Student: The target is the molybdopterin synthase sulfur carrier subunit from Thripinae, and the binder is a nanobody.
Target sequence: MPDAVELPPPQQQQQEEGGRLVAEAGEGAGAGAVSLRVLLFAGARELAGTAEGVLTGVPARTDAAHLLGRVTEAFSLGAMAGSFILALNHDYVMPGDRVRVRDGDELAVIPPLSGG
Starting nanobody: QVQLQESGGGLVQAGGSLRLSCAASGRTSSIYNIGWFRQAPGKEREFVATIKWIGGRTYYTDSVKGRFTISRDNAKNTVYLQMNSLKPDDTAVYYCAASDVIITGSFPDEDFDYWGQGTQVTVSS

A model of the two together, with the target as the first chain:
């Protein structure tokens, strides 16, 4: 029988992840900040001038709107603002979604298909 | 603010089937992922299966693929784990868990915010 005191660990584990008490970057970077691999397809690749890059300093718990803004700014995607879709680790995320991200997660920038 | 209640655990012979239920109540509109973990005696709690609350995409740990099916009932805010071809190694306390963020890639238990009290599944030889 599981120990009742092990129910549920989430907040405590998040606090321990907050090794931010010992983290040198506790000032601006924030404990739990992660780096994402960014993949750019089609028109986004053309605008950015690259097929992939890295987005650093991302909060471990954030929302798709934040990711959208960060990617748009970091990769100069303003000309197609609001028209691309994000996928996190192959799962589409919508602007209102809250998400958990980890170091090395893959964020795909997927423009709409041209109207056929 | 989300409450989870498991049911359906019990004793079953190897090769048998069992269906677990997890009823969600409270602010269920905040749930993005819901699923199942299990903890066998002397082992760490491990991920079993999860389903996205919207869209219904499912994910399974390798050891249960093809034997377990996670599903949901839209009308009842309930998620099910149909467990077929049960093995003694499936013996564990099964916990329903839910997250108010989208989780992808991997499903560590630290990323799930809400937990049920657990239901025992015992598979006899």
């Amino acid at each position: 029988m599981p120990d009742a005191v092990e129910l549920p660990p989430p907040q405590q584990q998040q606090q321990e992840e907050g090794g931010r008490l010992v983290a040198e970057a506790g000032e601006g970077a924030g404990a739990g900040a992660v780096s994402l691999r960014v993949l750019l397809f089609a028109g986004a690749r053309e605008l950015a001038g690259t097929a992939e890059g890295v987005l650093t300093g991302v909060p471990a718990r954030t929302d798709a709107a934040h990711l959208l803004g960060r990617v748009t700014e970091a990769f100069s995607l303003g000309a197609m603002a609001g028209s691309f879709i994000l996928a996190l680790n192959h799962d589409y995320v919508m602007p209102g979604d809250r998400v958990r991200v980890r170091d090395g997660d893959e964020l795909a920038v997927i423009p709409p298909l041209s109207g056929g | 603010q989300v409450q989870l209640q498991e049911s359906g655990g019990g004793l079953v012979q190897a090769g048998g089937s069992l269906r677990l239920s997890c009823a969600a109540s409270g602010r269920t509109s905040s749930i993005y992922n819901i699923g199942w973990f299990r903890q066998a005696p002397g082992k760490e709690r491990e991920f079993v299966a999860t389903i996205k609350w919207i869209g219904g995409r499912t994910y399974y740990t390798d050891s249960v693929k093809g034997r377990f099916t996670i599903s949901r009932d839209n009308a009842k805010n309930t998620v099910y784990l149909q467990m077929n071809s049960l093995k003694p190694d499936d013996t564990a306390v099964y916990y329903c868990a839910a997250s108010d963020v989208i989780i992808t890639g991997s499903f560590p238990d630290e990323d799930f915010d809400y937990w049920g009290q657990g239901t025992q599944v015992t598979v006899s030889s």

Tutor: Every structure and every verdict on binding here is computed; nothing was measured.

Student: Counting straight along each chain, the first substitution is K52→R, in the nanobody's CDR2. The old lysine only grazes the target's D91 and Y92. Does arginine change much?

Tutor: The variant outperforms the template in silico, so R52 is carried forward. In the model, R52 forms a salt bridge with the target's D91. Both side chains are positive, but arginine is larger and offers more hydrogen-bonding groups, which probably helps it hold an acid that lysine barely reached.

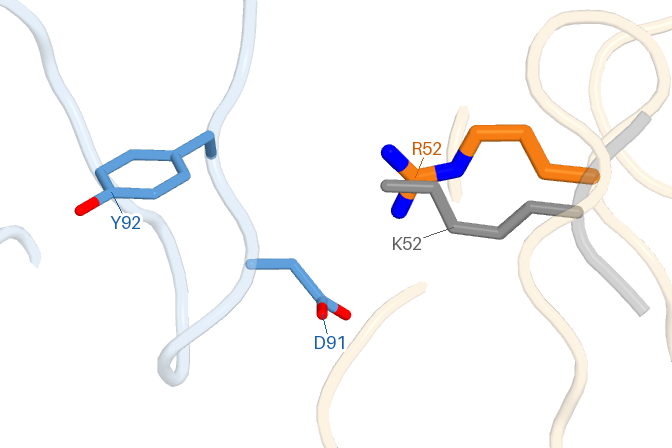
K52→R in close-up, with the old side chain in gray, the new one in orange and the target's D91 and Y92 in blue. Here and below, any dashes link polar atoms that lie close in one sampled model; a bond that most other predictions lack is treated as absent in the text.

Student: Next, two substitutions together: Y32→E in CDR1 and R52→W in CDR2. Y32 lies against the target's D97 and R98, while R52 has its salt bridge with D91. What happens?

Tutor: Computed binding stays about level, so the template is unchanged. E32 gains a salt bridge with the target's R98, and W52 rests against D91 without a charge to offer it. Elsewhere, the binder's D100 loses its own salt bridge with R98. One plausible reading is that charge pairs gained and lost roughly cancel, though the pair can't be split.

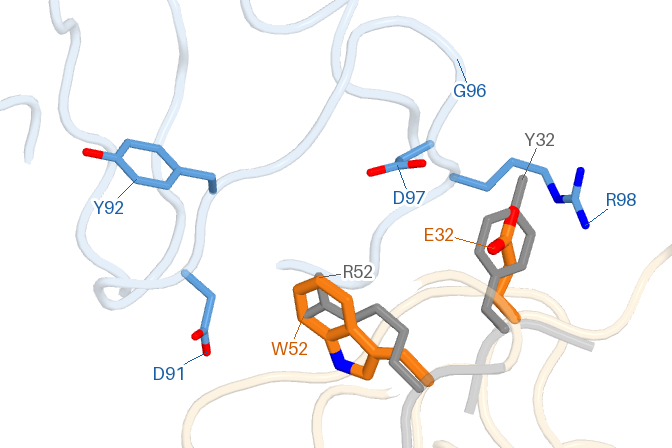
Y32→E and R52→W beside the target's D91, Y92, G96, D97 and R98.

Student: Now V101→S with D111→Q, both in CDR3. V101 nestles against the target's R98, V99 and R100. D111 contacts R100 and forms salt bridges with R100 and R102. Can polar, uncharged side chains stand in?

Tutor: This variant ranks lower than the template and is dropped. S101 still touches the same three residues, and Q111 still lies against R100 and R102, but the salt bridges from position 111 are gone. Losing a negative charge between two arginines likely hurts, even though the binder's D113 picks up a salt bridge with R100. How much the serine contributes is unknown.

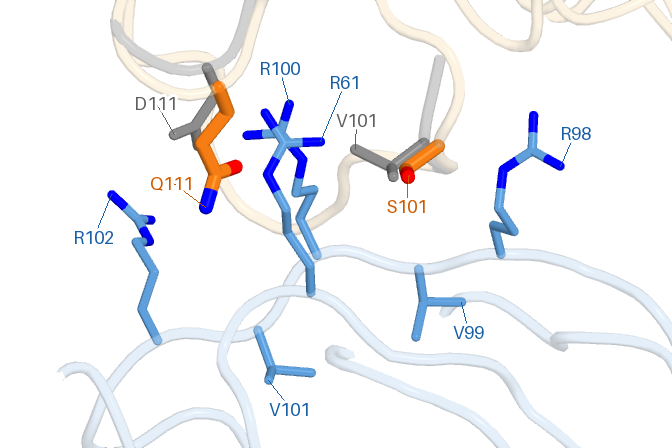
V101→S and D111→Q near the target's R61, R98, V99, R100, V101 and R102.

Student: I102→E, also in CDR3. I102 rests on the target's D97 and V99, and its backbone hydrogen-bonds with the backbones of R98 and R100. Would an acid like those arginines?

Tutor: The substitution is predicted to be strongly harmful, and the template keeps I102. The backbone hydrogen bonds survive, so they aren't the problem. E102 places a negative charge close to the target's D97, also negative, and repulsion is the likely cause.

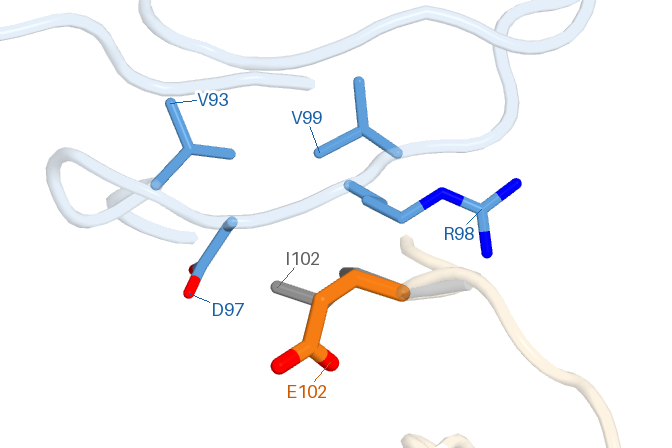
I102→E next to the target's V93, D97, R98 and V99.

Student: S106→G, again in CDR3. S106 reaches the target's R102 with hydrogen bonds from both its side chain and its backbone. What does glycine do?

Tutor: The modelled interaction gets weaker, so S106 stays. G106 has no steady contact with the target, and the binder's T104 also loses its backbone hydrogen bond to R102, while gaining contact with L88. Glycine has no side chain to hydrogen-bond with, which probably explains part of the loss.

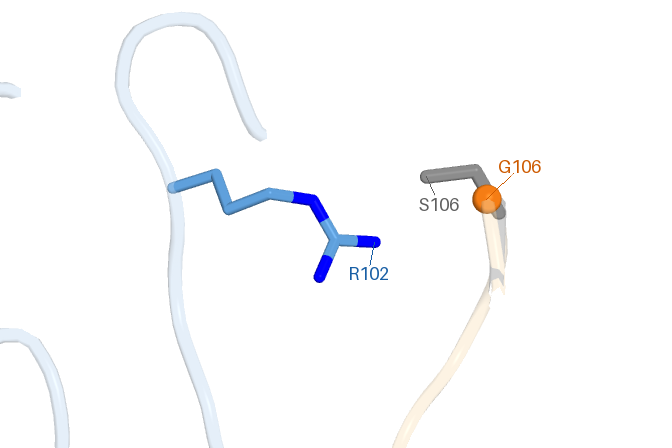
S106→G and the target's R102.

Student: Y59→R, in CDR2. Y59 hydrogen-bonds to the target's D91. Does swapping that for a charge pay off?

Tutor: It is predicted to be harmless, but no improvement, so the template still has Y59. R59 does form a salt bridge with D91. Since R52 and R57 already pair with that same aspartate, a third positive partner may add little.

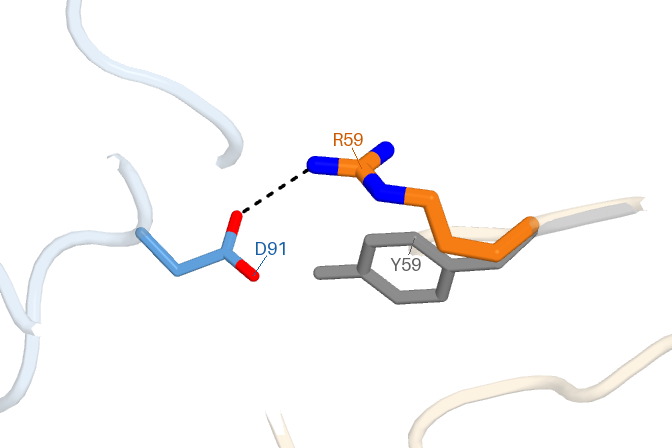
Y59→R facing the target's D91.

Student: Two CDR3 substitutions: D100→E and D113→Q. D100 forms salt bridges with the target's R61 and R98, plus a backbone hydrogen bond to R98. D113 has a salt bridge with R61.

Tutor: Computed binding goes down by a large margin, and neither change is kept. E100 holds only the backbone hydrogen bond, and Q113 just brushes R61. Glutamine is neutral, so it can't replace D113's charge pairing. Glutamate is still an acid, yet its salt bridges are missing in this model. The two effects can't be separated here.

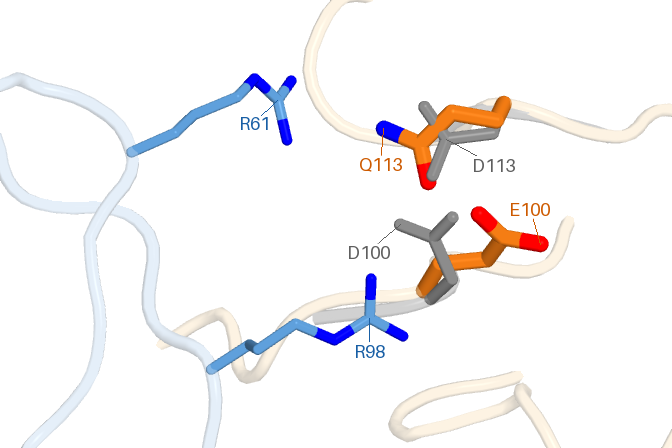
D100→E and D113→Q by the target's R61 and R98.

Student: R57→L in CDR2 with T104→H in CDR3. R57 forms a salt bridge with the target's D91. T104 touches N89 and D91, hydrogen-bonds to N89, and makes a backbone hydrogen bond to R102.

Tutor: The variant ranks far lower, and the template stands. The model doesn't settle on a trustworthy arrangement, so there are no new contacts to interpret. Leucine does remove a positive charge that had been paired with D91, which may matter, but the share owed to H104 is unknown.

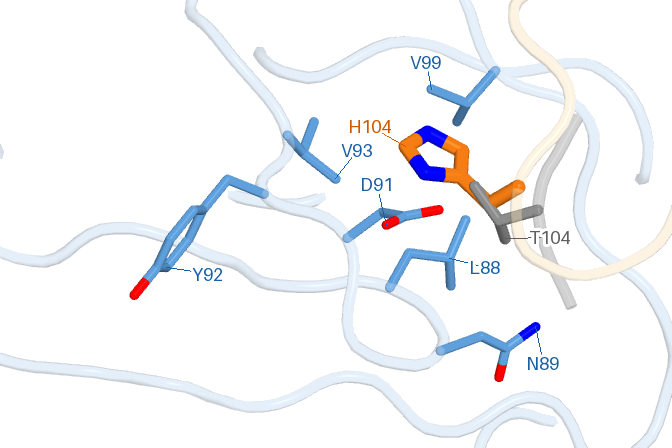
T104→H among the target's L88, N89, D91, Y92, V93 and V99.

Student: I102→Q and D113→Q, both in CDR3. I102 has its contacts with D97 and V99 and its backbone pairing; D113 has its salt bridge with R61. Glutamine at 102 is polar but uncharged.

Tutor: It underperforms the template in silico, so both originals remain. Q102 keeps the backbone pairing and adds a side-chain hydrogen bond to the backbone of the target's Y92, but no longer rests on D97. Q113 hardly meets R61. The lost charge at 113 is a likely contributor; whether Q102 helps or hurts by itself can't be told.

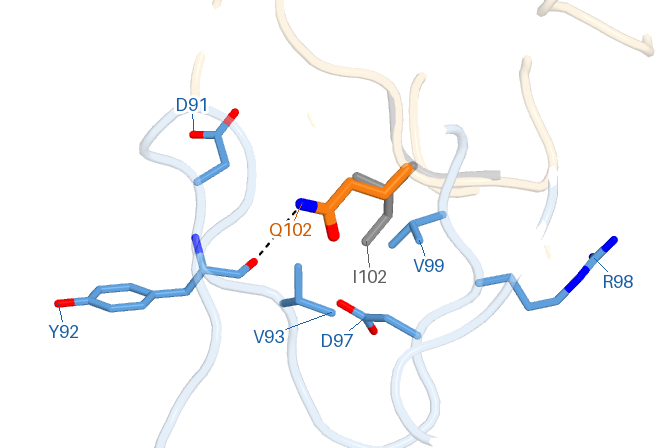
I102→Q near the target's D91, Y92, V93, D97, R98 and V99.

Student: I102→E once more, now with P108→Q, also in CDR3. P108 makes only slight contact with the target's R102.

Tutor: The predicted interaction is far weaker, and the template is unchanged. The pose is too uncertain to read contacts from. E102 alone already had a large computed cost, so it may account for much of this; P108→Q can't be judged.

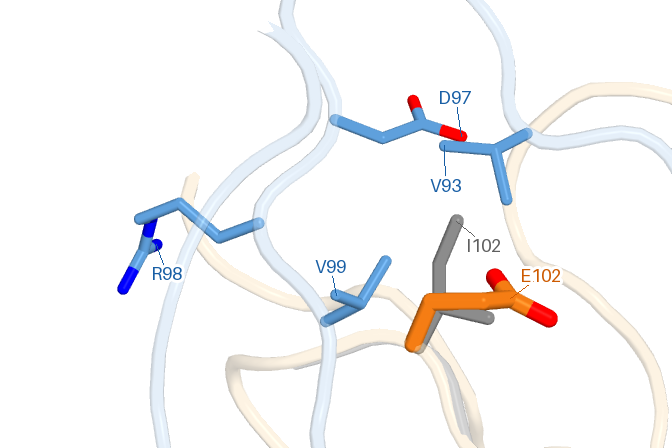
I102→E beside the target's V93, D97, R98 and V99.

Student: I54→R in CDR2, together with D100→E in CDR3. I54 has no steady contact with the target. D100 has its salt bridges with R61 and R98 and its backbone hydrogen bond to R98.

Tutor: This variant ranks higher, and R54 and E100 both join the template. The contacts don't explain why. R54 touches nothing steadily, while E100 keeps a salt bridge with R98 but loses the one with R61. Perhaps an extra positive charge helps near the target's acids, D91 and D97, but that is only a guess, and the credit can't be divided.

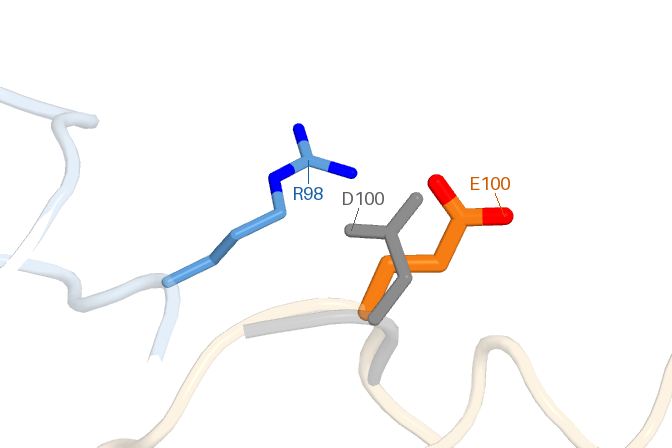
D100→E and the target's R98.

Student: I102→V, a small trim in CDR3. I102 still rests on D97 and V99 and pairs through its backbone with R98 and R100.

Tutor: Computed binding goes up, and V102 is carried forward. Its own contacts are the same as isoleucine's. Over in CDR2, R52 gains a side-chain hydrogen bond to the backbone of the target's Y92, and Y59 now rests against D91. Valine is smaller while still greasy, so it may simply fit with less crowding.

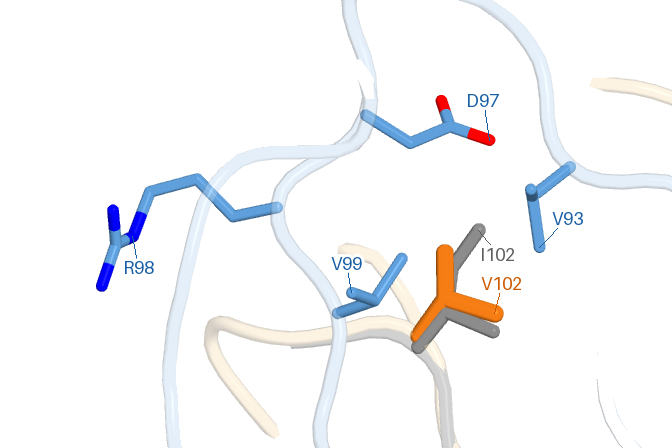
I102→V against the target's V93, D97, R98 and V99.

Student: Same position, other direction: V102→Y. V102 has the contacts you just described. Could an aromatic ring cover more surface?

Tutor: It is predicted to be very harmful, so V102 stays. Y102 keeps the backbone pairing and its contact with D97 but loses V99, even as E100 regains a salt bridge with R98. The ring is probably too bulky for this spot.

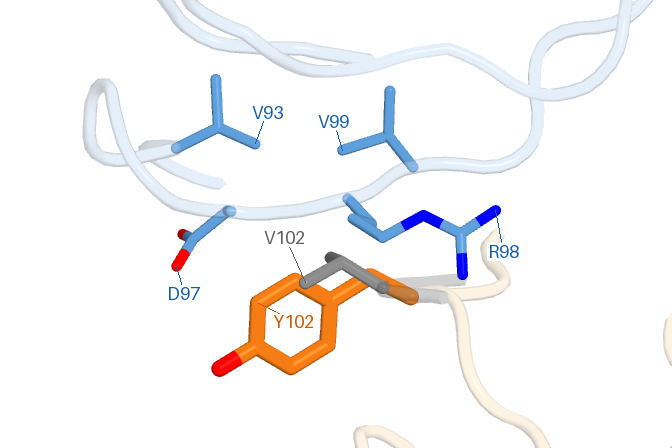
V102→Y with the target's V93, D97, R98 and V99.

Student: Y32→W, in CDR1. Y32 lies against the target's D97 and R98, and its side chain hydrogen-bonds to the backbone of G96.

Tutor: There is no real shift in the computed ranking, and the template keeps Y32. W32 gives up the hydrogen bond but covers G96 as well as D97 and R98. More aromatic surface may make up for the lost polar contact.

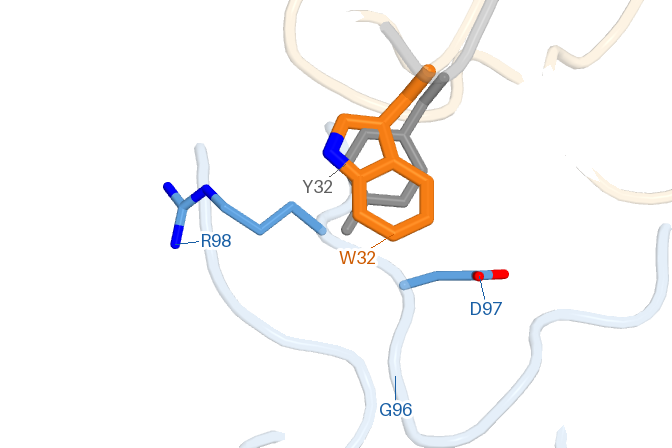
Y32→W over the target's G96, D97 and R98.

Student: S99→T and I103→Y, two more in CDR3. S99 merely skims the target's R61, and I103 does the same with R102.

Tutor: The variant falls far below the template in silico and is set aside. No reliable pose emerges, and the old residues made so little contact that the interface offers no explanation. Both new side chains are larger, but which one does the damage is unclear.

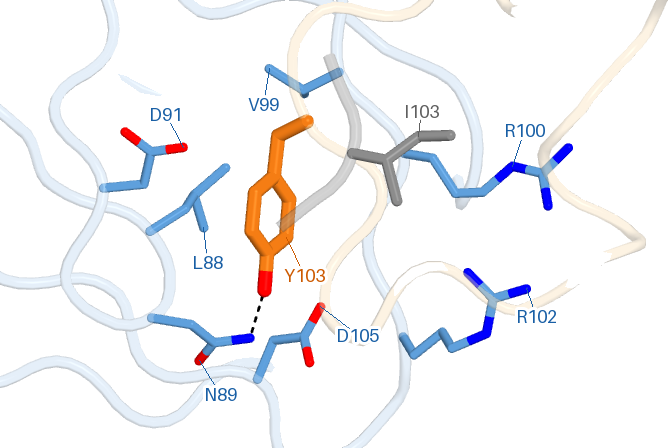
I103→Y near the target's L88, N89, D91, V99, R100, R102 and D105.

Student: D111→H, in CDR3. D111 forms salt bridges with the target's R100 and R102, and its backbone hydrogen-bonds to R61. Histidine can still hydrogen-bond; is that enough?

Tutor: Apparently not: the modelled interaction gets much weaker, and D111 is retained. H111 touches both arginines and hydrogen-bonds to R100, but both salt bridges disappear. Histidine is neutral or positive, so it can't offer arginines the negative charge they favor.

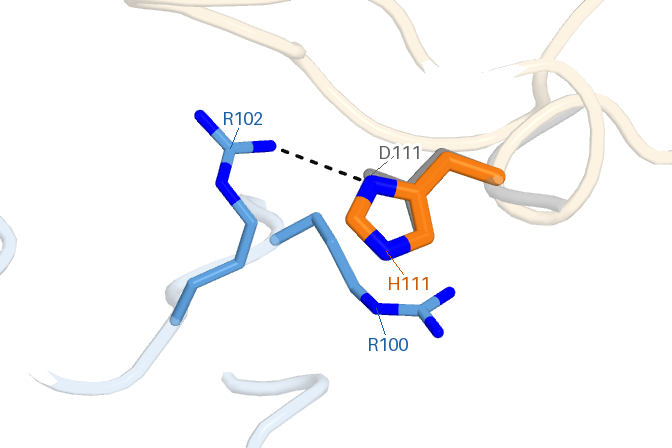
D111→H and the target's R100 and R102.

Student: Y32→F in CDR1 with G55→T in CDR2. Y32 has its hydrogen bond to the backbone of G96 and its contacts with D97 and R98. G55 has no steady contact.

Tutor: The pair outranks the template, and F32 and T55 are both kept. F32 loses the hydrogen bond but still covers D97 and R98. T55 now touches the target's M94, R52 adds a salt bridge with D97, and R54 hydrogen-bonds to the backbone of P95. Threonine's added side chain probably helps by supplying contact where glycine had none, but the two substitutions were never tested apart.

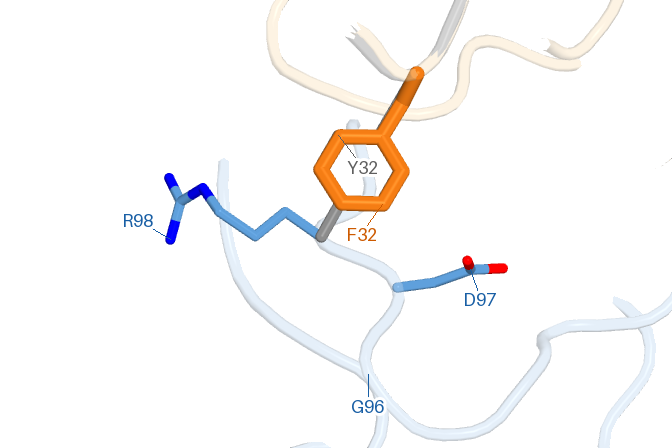
Y32→F by the target's G96, D97 and R98.

Student: So which design comes out on top?

Tutor: This last one. It carries Y32→F, K52→R, I54→R, G55→T, D100→E and I102→V, and its predicted binding is far better than the starting design's.
Best nanobody: QVQLQESGGGLVQAGGSLRLSCAASGRTSSIFNIGWFRQAPGKEREFVATIRWRTGRTYYTDSVKGRFTISRDNAKNTVYLQMNSLKPDDTAVYYCAASEVVITGSFPDEDFDYWGQGTQVTVSS

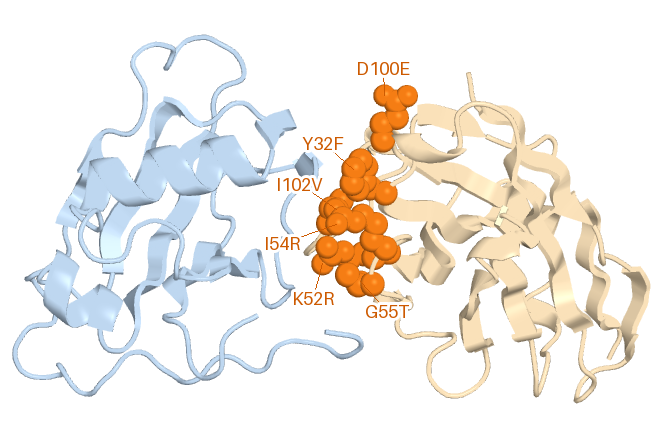
The whole final complex, with the target in pale blue, the nanobody in pale orange, and the side chains that differ from the start as orange spheres.

Student: What does this target want from a binder?

Tutor: The predictions favor matching its charges. Its arginines, R61, R98, R100 and R102, face CDR3, where acids suit them. Keep aspartate at 111: glutamine, tested alongside another change, and histidine, tested alone, both rank lower. An acid at 113 also looks valuable, though glutamine there was only tried in pairs. At 100, glutamate appears in both a losing and a winning pair, so its own effect is open.

The target's D91 and D97 call for positive side chains from CDR2. Arginine at 52 has the clearest support. Arginine at 54 came with another change, and so did the loss of R57, so those lessons are softer. Position 59 accepts tyrosine or arginine.

Position 102 wants a compact, greasy side chain: valine beats isoleucine, while glutamate and tyrosine are both very costly. Avoid negative charge and bulk there. Serine at 106 is worth keeping over glycine. At 32, an aromatic residue works, and tyrosine and tryptophan rank about equally; phenylalanine arrived with T55, so neither can claim that gain. Be wary of altering 99 and 103 together, even though they hardly touch the target.